User: The target is a YjbQ family protein from Thermoprotei: MKVLRIEEIRFLTYGPNKLFDITERATRLALGVAEGVLLLQAIGSTGALLLLPRNRGVLESYEHDLWDLVETLGWRHPGNAYAHLRSTLIGTTLALPIVGGEIPLNGAGIFFLENQPAMNRRRTVVAAVLTTSTL
The starting binder is a nanobody, numbered sequentially along its chain: EVQLVESGGGLVQPGGSLRLSCAASGFLARIAQQHWVRQAPGKGLEWIGRITHYPYYDYAPSLKSLVTISRDNSKNTLYLQMNSLRAEDTATYYCVRLDTLFKLDSLHHWGQGTTVTVSS

Computed backbone of the complex, before any changes:
């Protein structure tokens, strides 16, 4: 496998516990790639990456349920410990196969989860395209 | 045209309570995701909480025991109840409607803000 490209997906977020659809920005990087892997890494420890249905009702339910999943108080590191723990539990990396020039998402979207209670937070997702073919 | 108008701010003594209002026009509050945020003098923006269409309610951890968000759909109005006010709660309070709930670099509609001063 060879690294074809490495790029940054930069955007502003609002939090906490808010989902951001990065699908189009991420999948554009796979254009012209017959076979390979798209690797995505959220930079920092208070944001996460996941695949979810692209449906408002589902996404808002997940935002609320994920907010409840990790208690916001009572951790040994008070303040934003819940944001770090939630990001650790969900994960900060996705590895997505590129098959036949496409990423098989089956109707799902690629989402960044903002876990910090912040407004206008600058976020970066690093995207690496690895290919099996010589270009 | 989307508009948000906050009201109910003013001077209050420590330990007091206030209820802030956000009157919405140009959209239906019952189907929107709206947020309360505040900005203390010389400080950055601080997220207070949100309400969704279901509704779901979520709050900043440091404020969870002190604030309550509610919505009156018949008046198209969002409320923020604040209790046990402290000097550090002195700020301009804004309500915000998200225009695009999940898209990157989206525009949001902000109210003009209402100022709360907590002082002896």
């Amino acid at each position: 496998m060879k690294v074809l490209r490495i790029e940054e997906i930069r955007f502003l977020t609002y939090g906490p516990n808010k989902l951001f659809d990065i699908t189009e920005r991420a999948t554009r990087l796979a254009l012209g790639v017959a076979e390979g892997v798209l690797l995505l890494q959220a930079i920092g420890s208070t944001g996460a990456l996941l695949l979810l249905p692209r449906n408002r009702g589902v996404l808002e339910s997940y935002e609320h349920d994920l907010w409840d999943l990790v208690e916001t108080l009572g951790w040994r590191h008070p303040g934003n410990a819940y944001a770090h723990l939630r990001s650790t539990l969900i994960g900060t990396t996705l590895a997505l196969p590129i098959v036949g020039g496409e990423i098989p998402l089956n109707g799902a979207g690629i989402f960044f989860l903002e876990n910090q209670p912040a407004m206008n937070r600058r976020r970066t997702v690093v995207a690496a395209v690895l290919t099996t073919s010589t270009l | 045209e989307v508009q948000l108008v906050e009201s109910g701010g003013g001077l209050v003594q420590p330990g007091g309570s206030l209820r802030l209002s956000c009157a919405a026009s140009g959209f239906l509050a019952r189907i929107a995701q709206q947020h309360w945020v505040r900005q203390a003098p010389g400080k950055g923006l601080e997220w207070i909480g949100r309400i969704t269409h279901y509704p779901y309610y979520d709050y900043a951890p440091s404020l969870k025991s002190l604030v309550t968000i509610s919505r009156d759909n018949s008046k198209n109005t969002l409320y923020l109840q604040m209790n046990s006010l402290r000097a550090e709660d002195t700020a301009t309070y804004y309500c915000v409607r998200l225009d695009t709930l999940f898209k990157l670099d989206s525009l949001h509609h902000w109210g003009q803000g209402t100022t709360v001063t907590v002082s002896s």
Where does it sit?

Model: CDR2 meets the target helix bearing Glu60, His64 and Trp67. CDR3 covers the target's strands around Phe11 and Phe20, while the framework rests against its Pro16 and Met119 loops. All structures and outcomes here are computational predictions, assessed at the interface rather than measured.

User: CDR2's Asp58 hydrogen-bonds to target His64 and touches Trp67, near Asp68. Is D58Y a downgrade?

Model: No, a predicted upgrade, and it becomes the reference, the design later mutants build on. Tyr58 lies against target His64 and Trp67 and bonds to the His64 backbone. It probably helps by adding aromatic contact and removing charge repulsion.

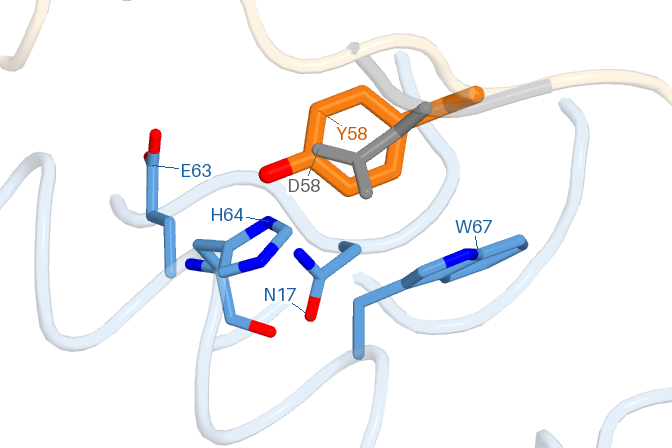
D58Y, with the old side chain gray, the new orange, and target Asn17, Glu63, His64 and Trp67 blue. These views use one predicted model apiece and draw its polar contacts as dashes; the text goes by what most predictions agree on, which may be fewer bonds.

User: CDR2's His53 bonds to target Glu60. In CDR3, Thr100 has no stable partner, while Phe102 contacts target Leu19, Arg56, Leu59, Glu60 and Glu63. Does H53T+T100R+F102Y make the binder stickier?

Model: No, about equally sticky as modelled, so the reference stands. Thr53 bonds to target Glu60 and Tyr102 to Glu60 and Glu63, while Arg100 stays free. The added bonds may only repay the cost of displacing water.

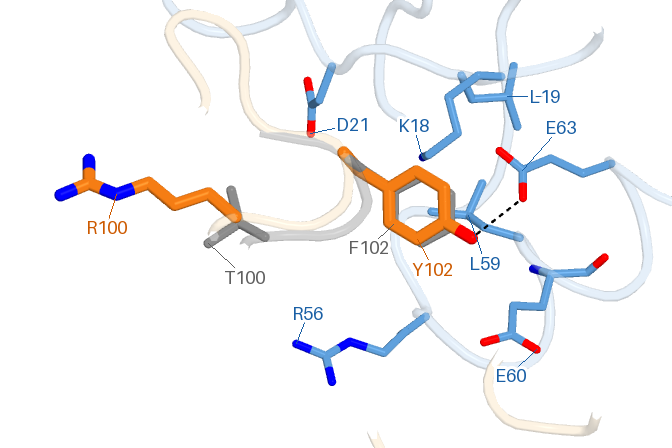
F102Y and T100R with target Leu19, Arg56, Leu59, Glu60 and Glu63.

User: Binder Phe102 also pairs backbones with target Asp21. What's the verdict on F102R?

Model: Unfavorable: much weaker predicted binding. No reliable binding arrangement emerges. Arginine plausibly suits the target's leucines poorly and repels its Arg56.

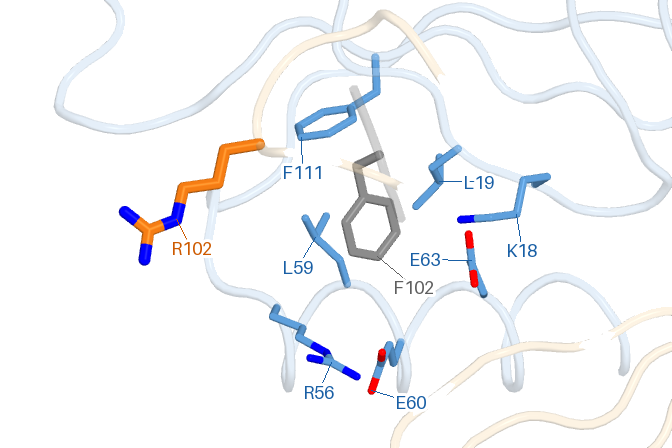
F102R overlaid on the reference pose, with target Leu19, Arg56, Leu59 and Phe111.

User: CDR1's Gln33 grazes target Lys18, Glu60 and Glu63. What would you expect Q33R to do to binding?

Model: Probably weaken it greatly. The mutant cannot be placed with confidence, so contacts offer no explanation, though crowding or repulsion near target Lys18 is possible.

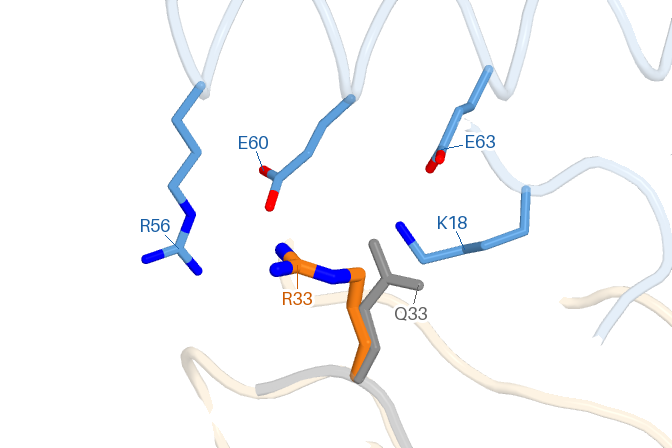
Q33R overlaid on the reference pose, with target Lys18, Arg56, Glu60 and Glu63.

User: Binder His53 bonds to target Glu60, and CDR3's Ser106 makes no lasting contact. Is H53I+S106F a downgrade?

Model: No, a computed upgrade and the new reference. Phe106 settles against target Leu12, Thr13, Tyr14 and Phe20, while Ile53 only brushes Arg56 and Glu60. Covering that largely hydrophobic patch likely helps, though neither substitution is tested alone.

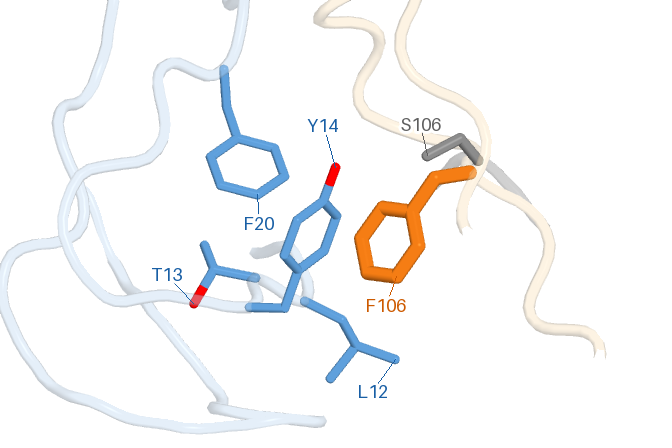
S106F with target Leu12, Thr13, Tyr14 and Phe20.

User: Binder Gln33 and Thr100 skim target Lys18, CDR3's Leu98 touches target Tyr14 and Met119, and Phe106 covers its patch. Is Q33E+L98F+T100F+F106I stickier?

Model: No, less sticky in the prediction. Glu33 forms a salt bridge with target Lys18, and both new phenylalanines touch Tyr14, but Ile106 loses the patch. That loss may outweigh the gains.

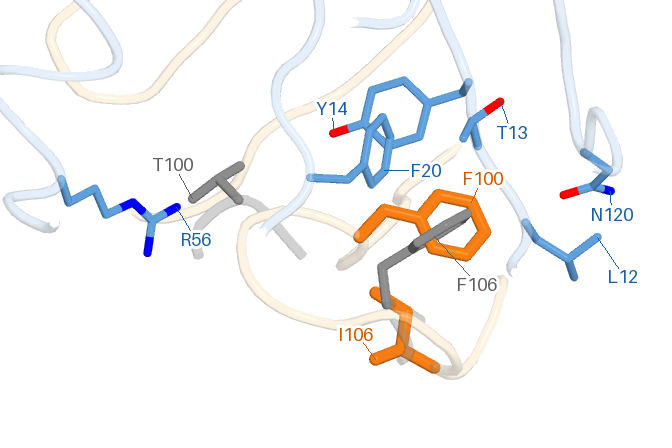
F106I and T100F with target Leu12, Thr13, Tyr14 and Phe20.

User: CDR2's Pro55 has no regular partner, Leu98 meets target Tyr14 and Met119, and CDR3's His108 grazes target Met119 and Asn120. What's the verdict on P55G+L98V+H108Y?

Model: Favorable: stronger predicted binding, making this the reference. Tyr108 rests on target Met119 and bonds to its backbone, Val98 keeps Tyr14, and Gly55 brushes Glu60. Binder Gln33 gains bonds to target Tyr14 and Lys18. Tyrosine's longer reach may help, but the credit cannot be divided.

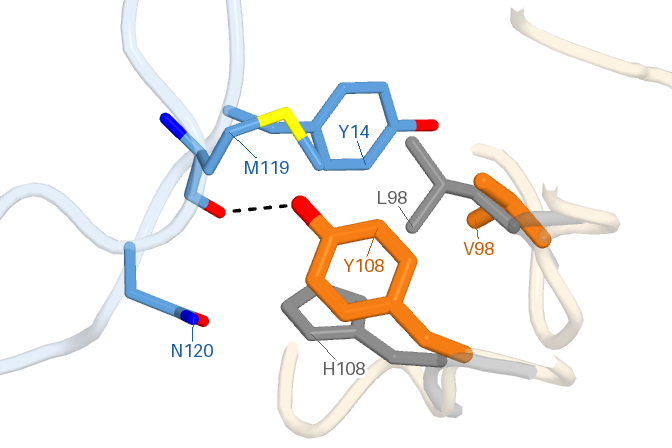
H108Y and L98V with target Tyr14, Met119 and Asn120.

User: CDR2's Tyr57 lacks lasting contacts, and CDR3's Leu104 lies against target Phe11, Phe20 and Ile22. What should Y57T+L104T do to binding?

Model: It is predicted to weaken it sharply. Thr57 stays free, Thr104 keeps only target Phe11, and binder Gln33 loses both bonds. Reduced hydrophobic contact may contribute in this setting.

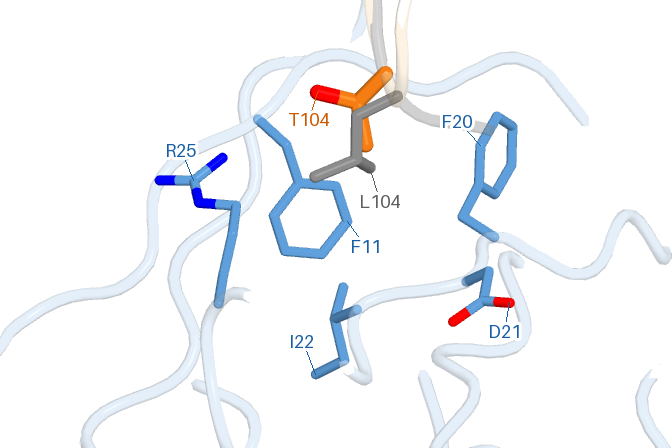
L104T with target Phe11, Phe20 and Ile22.

User: CDR2's Tyr54 contacts target Arg56, Gly57 and Glu60, and its Tyr56 contacts target Glu60, Ser61 and His64. Binder Phe106 and Tyr108 hold the Phe20 patch and Met119. Is Y54F+Y56H+F106V+Y108R a downgrade?

Model: Yes, a large predicted downgrade, with no dependable pose. Altering four aromatic contacts together may remove too much support, but none can be singled out.

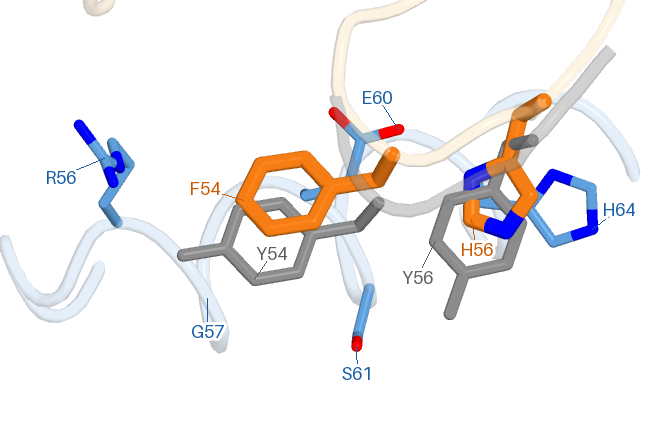
Y54F and Y56H with target Arg56, Gly57, Glu60, Ser61 and His64.

User: Binder Gln33 bonds to target Tyr14 and Lys18. Binder Tyr54 lies along the helix, Tyr57 is free, and Leu104 covers target Phe11, Phe20 and Ile22. Is Q33T+Y54G+Y57T+L104T stickier?

Model: Yes, stickier as modelled, and it becomes the reference. Gly54 keeps a backbone bond to target Glu60, Thr104 touches Phe11 and Phe20, and the other new threonines make glancing contacts. Binder His35 gains target Met119, and binder Arg50 gains Tyr14 and Lys18. Y57T+L104T fared badly alone, so context matters: smaller residues at 33 and 54 may let the binder settle differently.

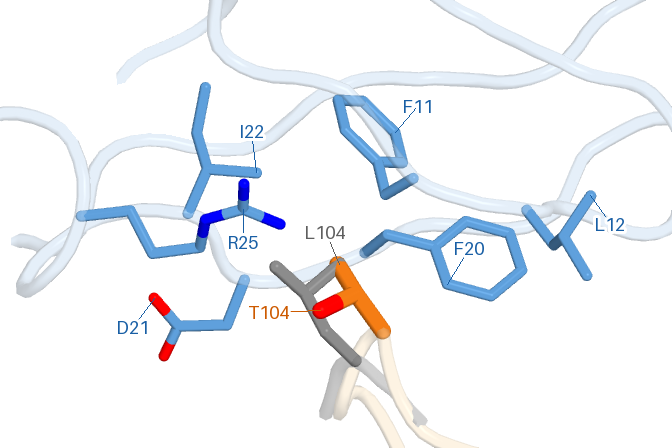
L104T with target Phe11, Leu12, Phe20 and Ile22.

User: CDR2's Thr52 grazes target Glu60, and CDR3's Lys103 grazes target Phe20. What's the verdict on T52S+K103D?

Model: Unfavorable: far weaker computed binding. Ser52 bonds to target Glu60, but binder Leu101 loses its backbone bond to target Lys18. Asp103 brushes target Asp21, possibly adding repulsion.

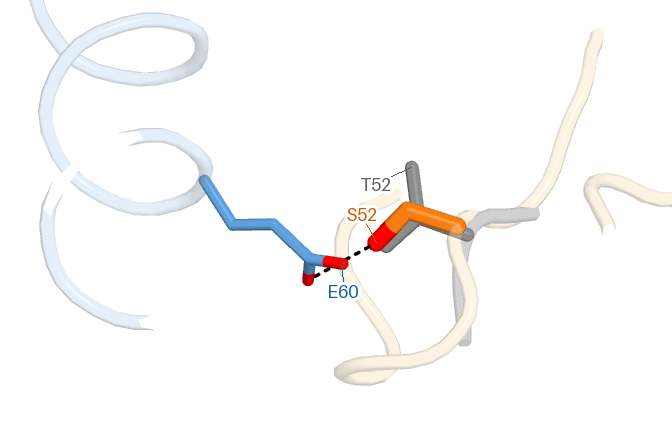
T52S with target Glu60.

User: CDR1's His35 sits against target Tyr14 and Met119. What would you expect from H35W?

Model: Weaker binding is expected. Trp35 keeps both partners, but binder Arg50 and Leu101 lose interactions with target Lys18. The larger ring may push its neighbors out of place.

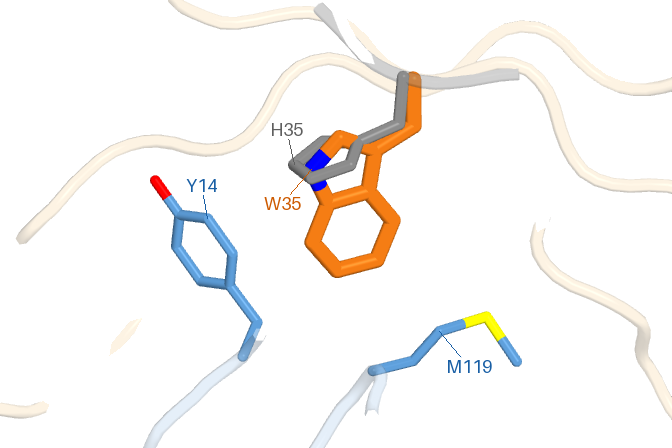
H35W with target Tyr14 and Met119.

User: Binder Tyr56 holds target Glu60, Ser61 and His64, binder Tyr58 holds Asn17, His64 and Trp67, and Phe106 fills its patch. Is Y56D+Y58R+F106I a downgrade?

Model: Yes, a severe one in the prediction, leaving no trustworthy placement. Three contacting rings disappear, and Asp56 may repel target Glu60.

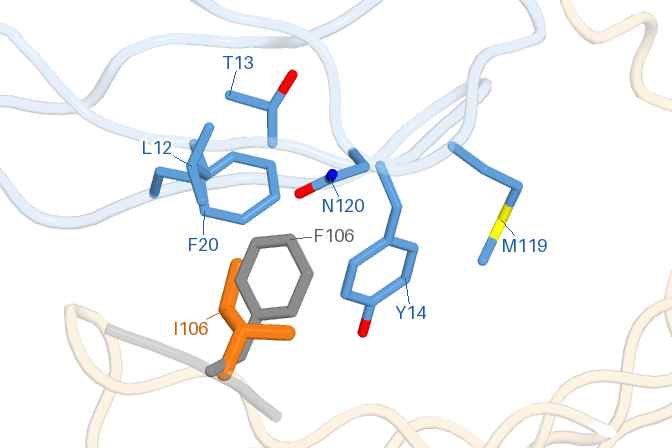
F106I with target Leu12, Thr13, Tyr14 and Phe20.

User: CDR1's Arg30 and Gln34 make no persistent contacts, and binder Lys103 skims target Phe20. Is R30S+Q34M+K103D stickier?

Model: No, predicted to be about equally sticky, so the reference stays. Ser30 and Met34 remain uninvolved. Asp103 meets target Arg25, perhaps offsetting contacts lost at target Lys18 and Met119.

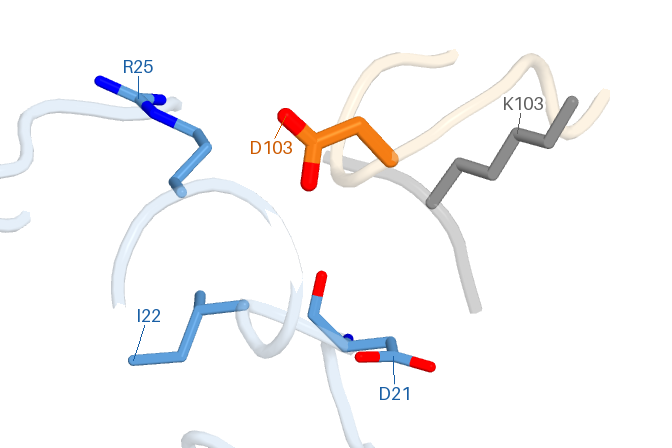
K103D with target Asp21, Ile22 and Arg25.

User: Binder Thr52 only brushes target Glu60. What should T52S alone do to binding?

Model: Weaken it, according to the prediction. Ser52 again bonds to target Glu60, but binder Leu101 loses its hold on Lys18 and Arg56, and binder Phe102 on Leu19. Threonine's methyl group may support a shape that keeps CDR3 seated.

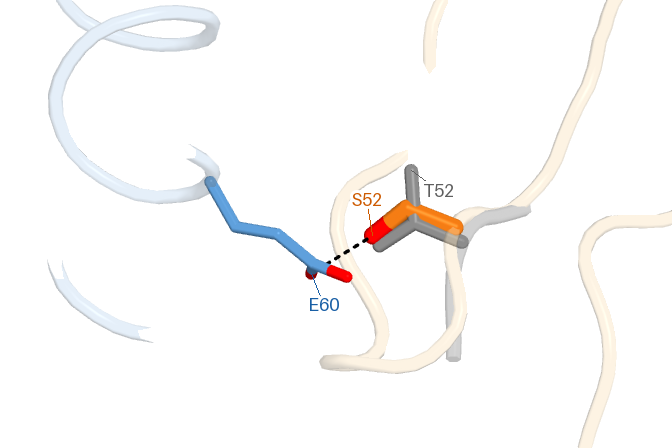
T52S with target Glu60.

User: Which design is best overall, and what does this target want?

Model: The best carries Q33T+H53I+Y54G+P55G+Y57T+D58Y+L98V+L104T+S106F+H108Y. Its predicted binding is far better than the start's, with a confidently modelled interface: EVQLVESGGGLVQPGGSLRLSCAASGFLARIATQHWVRQAPGKGLEWIGRITIGGYTYYAPSLKSLVTISRDNSKNTLYLQMNSLRAEDTATYYCVRVDTLFKTDFLYHWGQGTTVTVSS

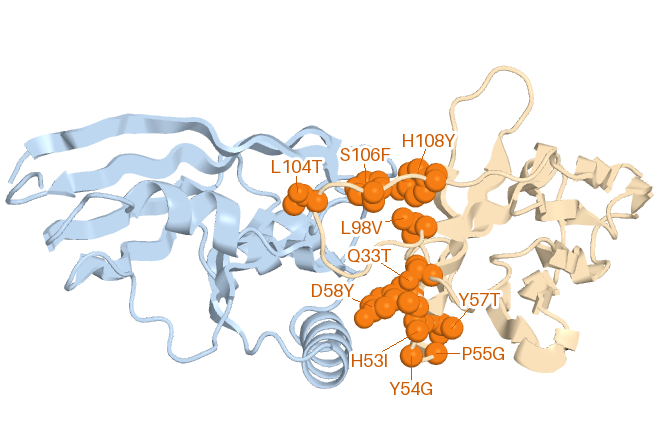
The final complex, with the target pale blue, the binder pale orange and changed side chains as orange spheres.

The predictions favor aromatic binder residues across the site: Tyr56 and Tyr58 along the target's His64 helix, Phe102 or a tyrosine by its Leu19 and Leu59, Phe106 over its Tyr14 and Phe20, and Tyr108 on its Met119. They also favor keeping binder Thr52 and His35, and the backbone bonds from binder Leu101 and Phe102 to target Lys18 and Asp21. Threonines at binder positions 57 and 104 are favored only alongside small residues at 33 and 54.

They disfavor arginine at binder position 33 or 102, tryptophan at 35 and serine at 52. Every mutant replacing Phe106 with an aliphatic residue also fares worse, though always with other substitutions. An added hydrogen bond or salt bridge is not enough to expect a gain when existing packing is lost.